The surface this nanobody covers is a patch of helices and connecting loops on a type VI secretion protein from Alcaligenaceae. It mixes aromatic rings and small hydrophobic side chains with charged and polar groups.

The target sequence: MKQPVRISFVFLFAALAACTSAPSPQAADALQQVRDEYAASQFGAVARTVATSDALATAPTPMRVEALKLQAFSYCVIGYRQLCEDSFARILQLQPSFELAPNETGHPQWGPAFRSAKAAQVH

The starting nanobody: QVQLQESGGGLVQAGGSLRLSCAASGRIEDFGQMGWYRQAPGKERELVATISRTGGIYYADSVRGRFTIARDNAKNTVYLQMNSLNPEDTAVYYCNALKRRGDLISIEFYWGQGTQVTVSS

Modelled complex:
Amino acid sequence: MKQPVRISFVFLFAALAACTSAPSPQAADALQQVRDEYAASQFGAVARTVATSDALATAPTPMRVEALKLQAFSYCVIGYRQLCEDSFARILQLQPSFELAPNETGHPQWGPAFRSAKAAQVH
Amino acid sequence: QVQLQESGGGLVQAGGSLRLSCAASGRIEDFGQMGWYRQAPGKERELVATISRTGGIYYADSVRGRFTIARDNAKNTVYLQMNSLNPEDTAVYYCNALKRRGDLISIEFYWGQGTQVTVSS
């Protein structure tokens, strides 16, 4: 009956670099494509790029929210009100505190659509 | 403050033409998009046409092939040529301009006062 030697292993784990929020180059490029498509009045292309980009689907929340906002704006102005509201609802799922900017809220199509999505929001 | 001033509305017979103009108080190159919306009685205001700074154009399906949007930077004006008008085109037409703010995530927009277009059968 003899006590064992205590061996303390100090493993120095390298800190994971996962604390950075820097976006992938692919996510940055996809968001820039969405911005460019919207700026060129290519509203169908905006909606398609946001719906089909794997890079945006895994992007940091701020980038995903911007892409979905431009998708909502595009759906609303081309007359797809329900798809517009659905895009806003997805924003509110990602970021429940999301608000349109003061200079955006008065728009006759996406202003009412956002208010409808906000009113349907489950807290 | 940016001001948009519409002109060229009026009464026209079906099959006729009108040209709407929208003069801006600022340089129109500073806007990412300019365009036209319309609101018929009892209906929501809807997009008719846009033209971007880069030359991208959108037309609503109901006006494609009949309406033409153009911008004239020298005159600081956006035009909507409306041909083959029918009574369903009767509405108040609003000029619209969009400017991206420096933060890239917000869009500033401006409206004209509206001009009445009435198409009689």
């Amino acid at each position: 009956m003899k006590q064992p030697v205590r061996i303390s292993f100090v493993f120095l784990f390298a800190a994971l670099a996962a604390c950075t929020s820097a976006p992938s180059p692919q996510a940055a490029d996809a968001l820039q494509q969405v911005r460019d498509e919207y700026a060129a009045s290519q509203f169908g292309a905006v909606a398609r790029t946001v719906a089909t980009s794997d890079a945006l689907a895994t992007a940091p929340t701020p980038m995903r929210v911007e892409a979905l906002k431009l998708q909502a704006f595009s759906y609303c102005v081309i007359g797809y009100r329900q798809l517009c509201e659905d895009s806003f609802a997805r924003i509110l799922q990602l970021q429940p505190s999301f608000e349109l900017a003061p200079n955006e809220t008065g728009h006759p199509q996406w202003g009412p659509a956002f208010r409808s999505a906000k009113a349907a929001q489950v807290h | 403050q940016v001001q948009l001033q519409e002109s060229g509305g009026g009464l026209v017979q079906a099959g006729g033409s009108l040209r709407l103009s929208c003069a801006a108080s600022g340089r129109i190159e500073d806007f990412g998009q300019m365009g036209w919306y319309r609101q018929a009685p009892g209906k929501e205001r809807e997009l008719v046409a846009t033209i971007s700074r880069t030359g991208g154009i959108y037309y609503a399906d109901s006006v494609r092939g009949r309406f033409t949007i153009a911008r004239d930077n020298a005159k600081n004006t956006v035009y909507l040529q409306m041909n083959s008008l029918n009574p369903e085109d009767t509405a108040v037409y609003y000029c619209n301009a969009l400017k991206r703010r420096g933060d890239l995530i917000s869009i500033e927009f401006y409206w004209g006062q509206g001009t009445q277009v009435t198409v009689s059968s």

Residues are numbered sequentially along each chain, not by an antibody scheme. Every structure and every effect on binding here is computed, and none is measured.

At the start, the binder's CDR1 and CDR2 loops meet the target around Tyr38 to Phe43, while CDR3 reaches target Lys69, Phe73 and the stretch from Asn103 to His107. The framework joins in, at target Val77 and Pro108 among others. Each step alters the baseline, meaning the best design so far, and is compared with it.

## Step 1: Glu108 to Lys

The prediction is that changing the binder's Glu108 to Lys greatly weakens binding. This CDR3 glutamate only grazes target Asn103, yet with lysine there is no reliable docked structure. The charge reversal may matter, but so light a contact doesn't explain the loss. Glu108 stays.

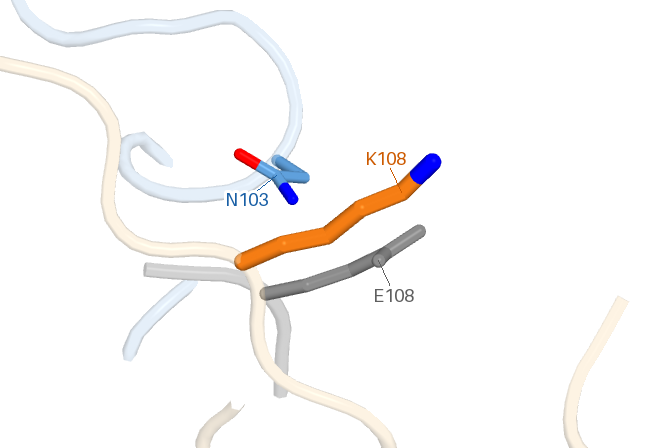
Glu108 to Lys beside target Asn103, with the old side chain in gray, the new one in orange and target residues in blue. These views use one predicted model apiece and draw its polar contacts as dashes; only those that persist from model to model count as bonds in the text.

## Step 2: Leu104 to Gly

Leu104 to Gly, in CDR3, seems to help predicted binding. The leucine brushes target Arg35 and Glu66, and the glycine makes no lasting contact. Elsewhere, binder Ser106 settles against target Glu104, while binder Glu44 loses its salt bridge to target Arg81 and binder Ile105 comes off target Glu66. Perhaps a flexible loop suits this charged spot better than a greasy side chain. Gly104 enters the baseline.

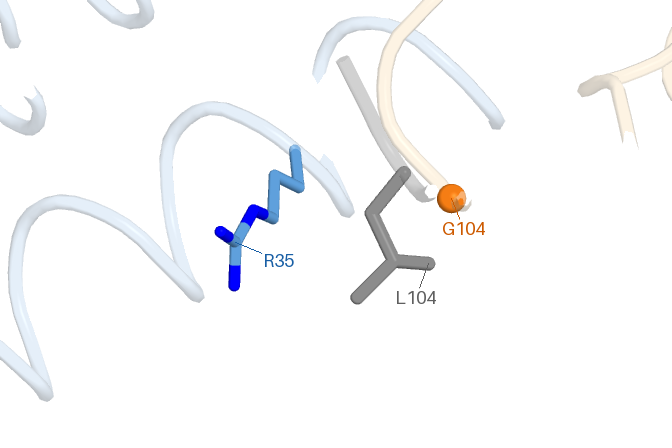
Leu104 to Gly, with target Arg35.

## Step 3: Tyr58 to Glu and Phe109 to His

Introduce Tyr58 to Glu together with Phe109 to His and you get a steep decline in predicted binding. In the baseline, CDR2's Tyr58 lies against target Phe43 and Ile78, and CDR3's Phe109 against target Glu104, Gly106, His107 and Trp110. The variant has no dependable binding position. Both changes make a packed aromatic more polar, so either could be responsible. Neither is kept.

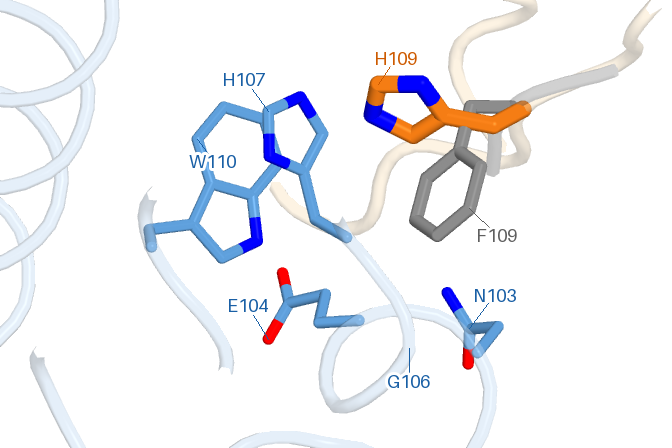
Phe109 to His, with the variant laid onto the earlier pose, near target Asn103, Glu104, Gly106, His107 and Trp110.

## Step 4: Gln33 to Asn

The Gln33 to Asn variant is predicted to bind more weakly than the baseline. In CDR1, Gln33 hydrogen-bonds to the backbone of target Tyr38. Asparagine keeps that bond and adds one to target Ser41, so the contacts don't account for the decline. The shorter side chain may reach its partners less comfortably. Gln33 stays.

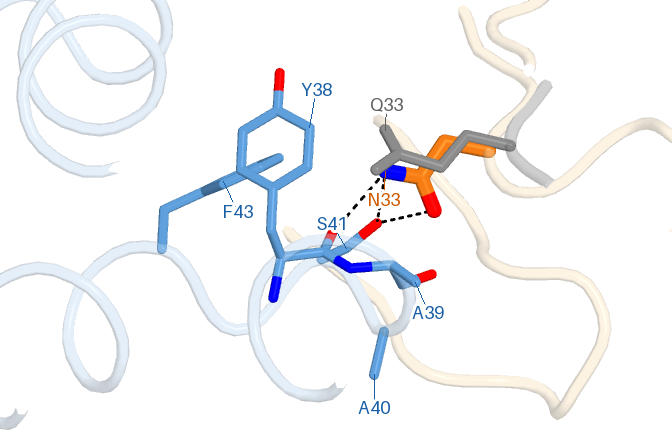
Gln33 to Asn, with target Tyr38, Ala39, Ala40, Ser41 and Phe43.

## Step 5: Gly32 to Val

The expectation is that Gly32 to Val leaves binding about the same. Valine turns a glancing CDR1 contact with target Ala39 into real packing, and binder Glu108 now rests on target Asn103. However, binder Arg100 loses its salt bridge to target Glu66, and these shifts may cancel out. The baseline keeps glycine.

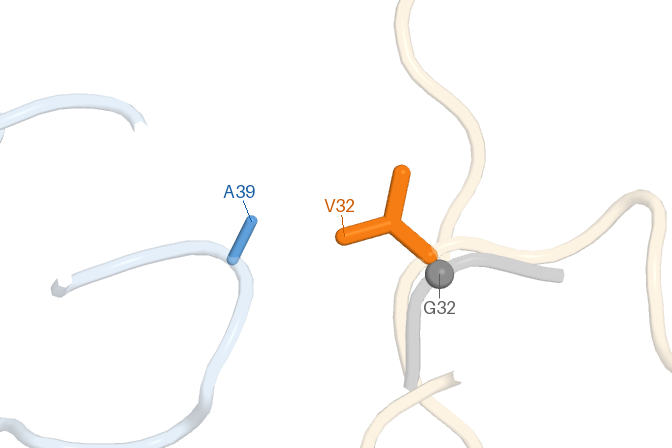
Gly32 to Val, next to target Ala39.

## Step 6: Tyr58 to Leu

Tyr58 to Leu seems to hurt predicted binding badly. The tyrosine ring covers target Phe43 and Ile78, whereas the leucine variant finds no convincing way to dock. Since leucine is hydrophobic too, this patch probably asks for the reach and flat face of a ring. Tyr58 stays.

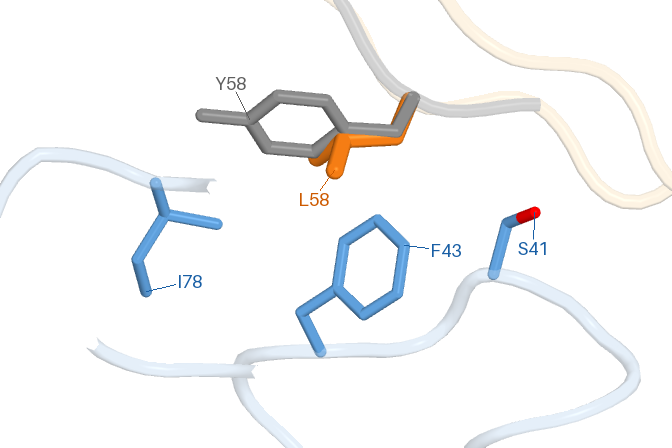
Tyr58 to Leu, with the variant laid onto the earlier pose, near target Ser41, Phe43 and Ile78.

## Step 7: Ile107 to Thr

Make the change Ile107 to Thr and predicted binding falls sharply. This CDR3 isoleucine nestles against target Tyr38 and Phe73 while its backbone hydrogen-bonds to target Asn103 and Glu104. Threonine leaves both rings, leans on target Glu104 and keeps only the Asn103 bond.

Neighboring contacts go too: binder Arg100 with target Glu66, binder Ile105 with target Lys69, and binder Ser106 with target Glu104. That suggests Ile107 anchors the loop, a job for which a hydroxyl-bearing side chain is poorly suited. The change is dropped.

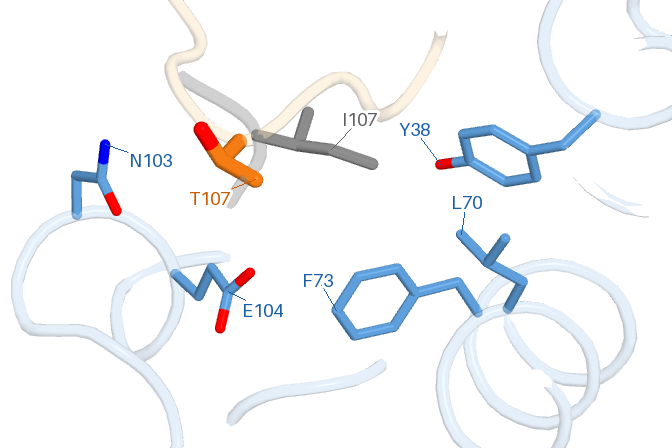
Ile107 to Thr, among target Tyr38, Leu70, Phe73, Asn103 and Glu104.

## Step 8: Arg100 to Met and Asp103 to Gly

With Arg100 to Met and Asp103 to Gly, both in CDR3, modelled binding is much stronger than the baseline's. Arginine forms a salt bridge with target Glu66 but also sits near the like charge of target Arg35. Methionine, long and neutral, lies against target Tyr38 and Ala39 instead. The aspartate has no stable partner, and its glycine replacement skims target Arg35 and Glu66.

The backbone of binder Gly104 now hydrogen-bonds to target Glu66 and Lys69, and the salt bridge from binder Glu44 to target Arg81 returns, though binder Ser106 lifts off target Glu104. Less repulsion, new packing and a freer loop could all contribute, and the credit can't be divided. Both changes carry forward.

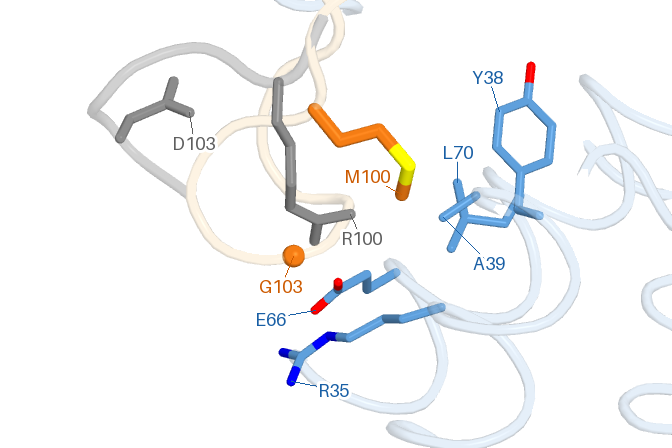
Arg100 to Met and Asp103 to Gly, with target Arg35, Tyr38, Ala39, Glu66 and Leu70.

## Step 9: Ile107 to Arg

The forecast for Ile107 to Arg is far weaker binding. Isoleucine here fits against target Tyr38, Phe73 and Trp110. Arginine gives up all three for target Leu70 and brings its positive charge close to target Lys69. Binder Gly104 and Ile105 also lose their backbone bonds to the target. A long, charged side chain apparently can't seat the loop in this aromatic pocket, and Ile107 stays.

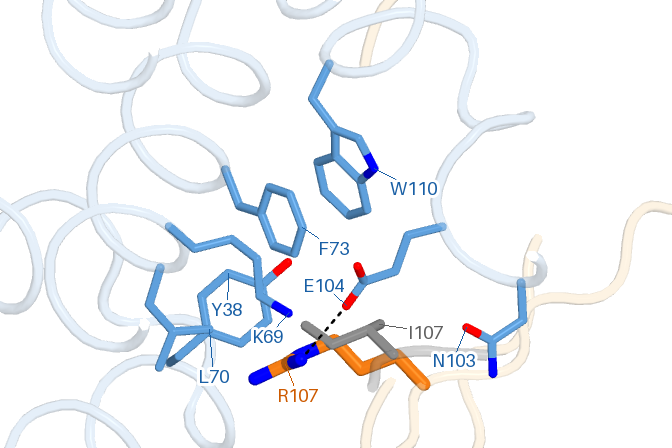
Ile107 to Arg, with target Tyr38, Lys69, Leu70, Phe73 and Trp110.

## Step 10: Gly32 to Thr

Gly32 to Thr appears to help computed binding. Threonine sits snugly against target Ala39, which glycine hardly reaches. Valine makes the same contact in step 5 without a gain, so packing alone is not a full explanation. The hydroxyl may suit this spot, or the remodelled CDR3 may make the difference. Thr32 joins the baseline.

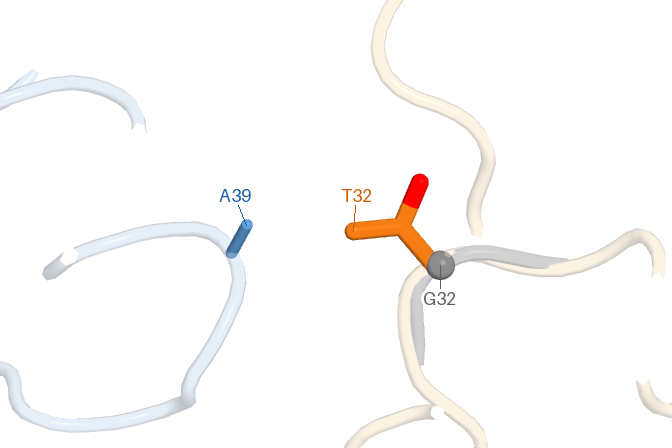
Gly32 to Thr, next to target Ala39.

## Step 11: Ile105 to Asn

Swap Ile105 to Asn and you get no real shift in predicted binding. Both residues hydrogen-bond to target Lys69 through their backbone, which likely explains why this CDR3 side chain can go from hydrophobic to polar. The baseline keeps Ile105.

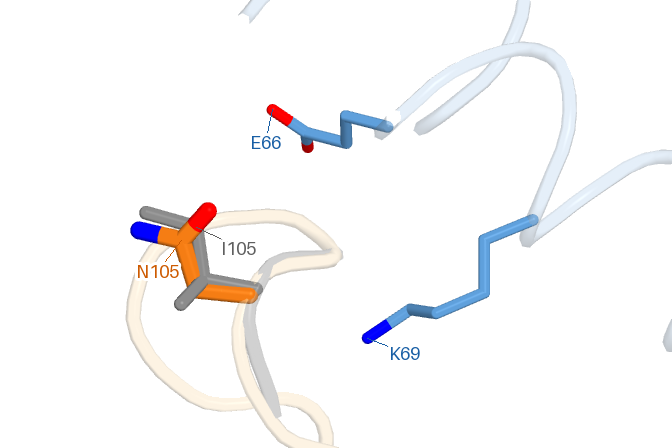
Ile105 to Asn, near target Glu66 and Lys69.

## Step 12: Ile105 to Val and Ile107 to Val

The variant with Ile105 to Val and Ile107 to Val is predicted to be on par with the baseline. Val105 keeps the backbone bond to target Lys69. Val107 loses target Tyr38 but holds Phe73, adds packing on Glu104 and Trp110, and retains both backbone bonds. Binder Gly103 gains a backbone bond to target Arg35, while binder Ser106 loses its bond to target Asn103. The loop seems to accommodate the smaller pair, but neither change is adopted.

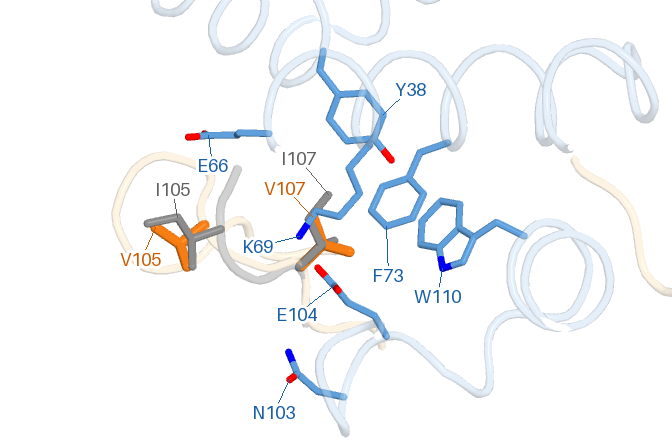
Ile105 to Val and Ile107 to Val, with target Tyr38, Lys69, Phe73, Asn103, Glu104 and Trp110.

## Step 13: Gly102 to Leu

The prediction is that Gly102 to Leu leaves binding essentially unchanged. This CDR3 glycine lightly touches target Arg35 and Glu66, and leucine just brushes Glu66. The extra bulk evidently finds little to grip or collide with. Gly102 stays.

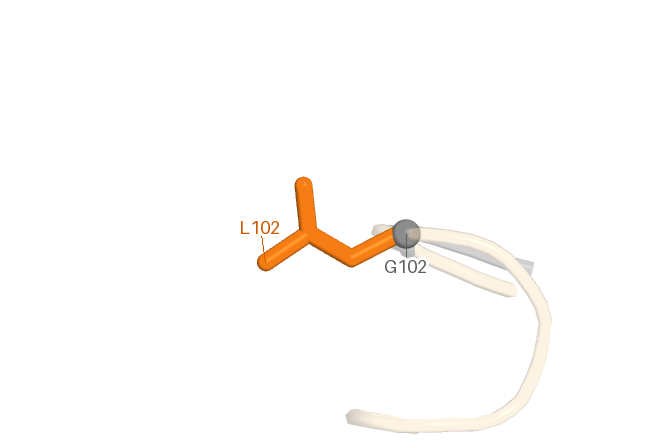
Gly102 to Leu, with no target residue close enough to draw.

## Step 14: Ile107 to Val

Ile107 to Val on its own seems not to matter for predicted binding. Valine trades target Tyr38 for Trp110, keeping Phe73 and the backbone bonds to target Asn103 and Glu104. Threonine has nearly the same shape yet fares far worse on an earlier baseline, which points to hydrophobic character as the requirement. The baseline retains isoleucine.

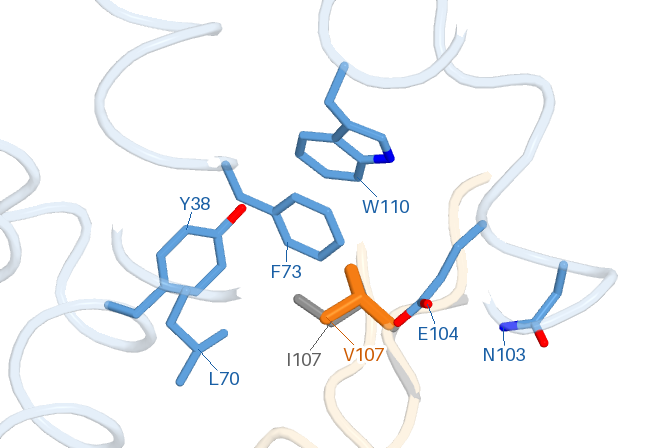
Ile107 to Val, among target Tyr38, Leu70, Phe73, Asn103, Glu104 and Trp110.

## Step 15: Ile57 to Leu and Tyr58 to Phe

Combine Ile57 to Leu with Tyr58 to Phe in CDR2 and modelled binding holds steady. Either residue at 57 only skirts target Ala40, Ser41 and Gln42. Phenylalanine covers target Phe43 and Ile78 just as tyrosine does. Set beside step 6, this suggests that the ring matters and its hydroxyl is dispensable. Neither change carries forward.

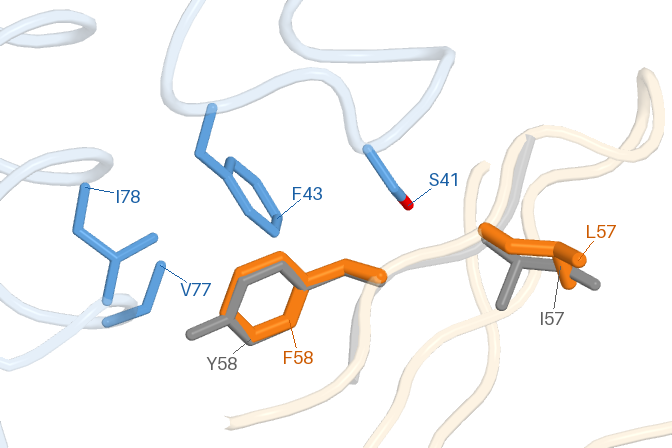
Ile57 to Leu and Tyr58 to Phe, with target Ser41, Phe43, Val77 and Ile78.

## Step 16: Ile57 to Thr

The Ile57 to Thr variant has predicted binding level with the baseline's. Threonine makes the same faint contacts with target Ala40, Ser41 and Gln42. This position probably lies at the rim of the interface, where polarity costs little. Ile57 stays.

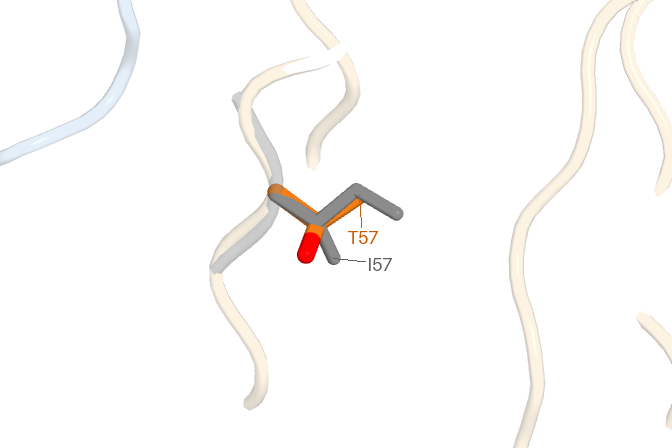
Ile57 to Thr, with no target residue near enough to show.

## Step 17: Ser106 to Thr

Ser106 to Thr is expected to leave binding much as it is. The CDR3 serine hydrogen-bonds to target Asn103, whereas threonine rests against target Ala101. Backbone bonds also disappear, from binder Gly104 to target Glu66 and Lys69, and from binder Ile107 to target Asn103. The contacts don't explain why these losses cost so little. Ser106 stays.

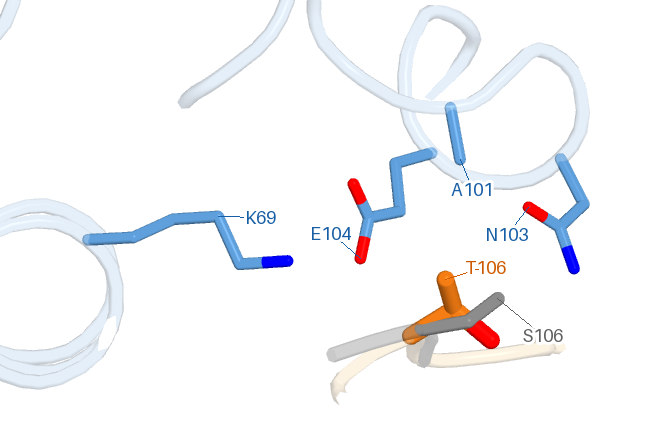
Ser106 to Thr, with target Lys69, Ala101, Asn103 and Glu104.

## Step 18: Gly103 to Tyr

Gly103 to Tyr appears to make little difference to predicted binding. The glycine skims target Arg35 and Glu66, while the tyrosine finds no consistent partner and may point into solvent. Binder Gly104 loses its bond to target Lys69, and binder Ser106 and Ile107 lose theirs to target Asn103, again hinting that these bonds are not essential. The baseline keeps glycine.

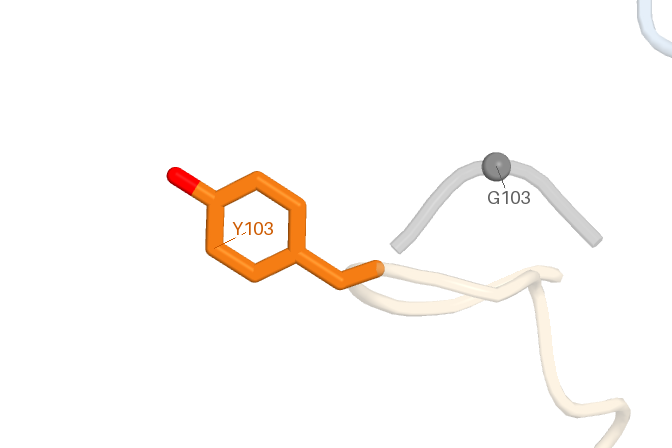
Gly103 to Tyr, with the old binder laid onto the new pose and no target residue close enough to draw.

## What this target wants

The best design overall is the baseline from step 10, which carries Gly32 to Thr, Arg100 to Met, Asp103 to Gly and Leu104 to Gly. It is predicted to bind far better than the start, with a confidently modelled interface.

Its sequence: QVQLQESGGGLVQAGGSLRLSCAASGRIEDFTQMGWYRQAPGKERELVATISRTGGIYYADSVRGRFTIARDNAKNTVYLQMNSLNPEDTAVYYCNALKMRGGGISIEFYWGQGTQVTVSS

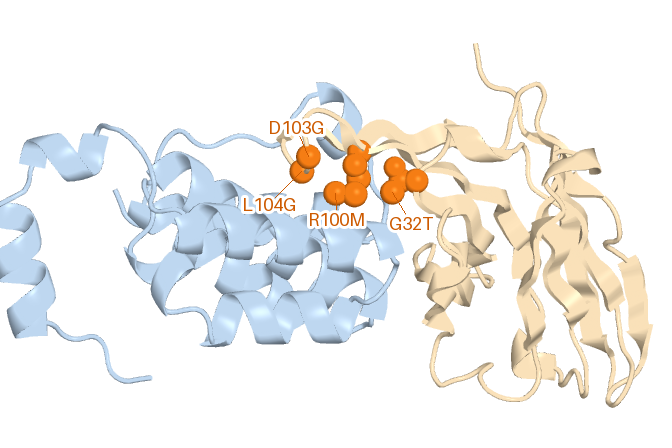
The final complex, with the target in pale blue, the binder in pale orange and the side chains that differ from the start as orange spheres.

The predictions favor two hydrophobic anchors. Binder position 58 wants an aromatic ring, Tyr or Phe, over target Phe43 and Ile78. Position 107 wants Ile or Val against target Phe73 and its aromatic neighbors. Around these, binder Phe109 meets target His107 and Trp110, and the framework's Tyr37, Arg45, Leu47 and Trp111 cover target Val77, His107 and Pro108, though none of these binder residues is tested alone.

Near target Tyr38 and Ala39, the favored binder residues are Thr32, Gln33 and neutral Met100, the last introduced together with Gly103. Glycine is preferred to leucine at binder position 104, where the backbone can meet target Glu66 and Lys69. Binder positions 57, 102, 103, 105 and 106 look forgiving, with no predicted gain from the later alternatives tried.

The changes the predictions advise against in the binder are losing the ring at 58, putting a polar or charged side chain at 107, shortening Gln33 to Asn and reversing the charge of Glu108.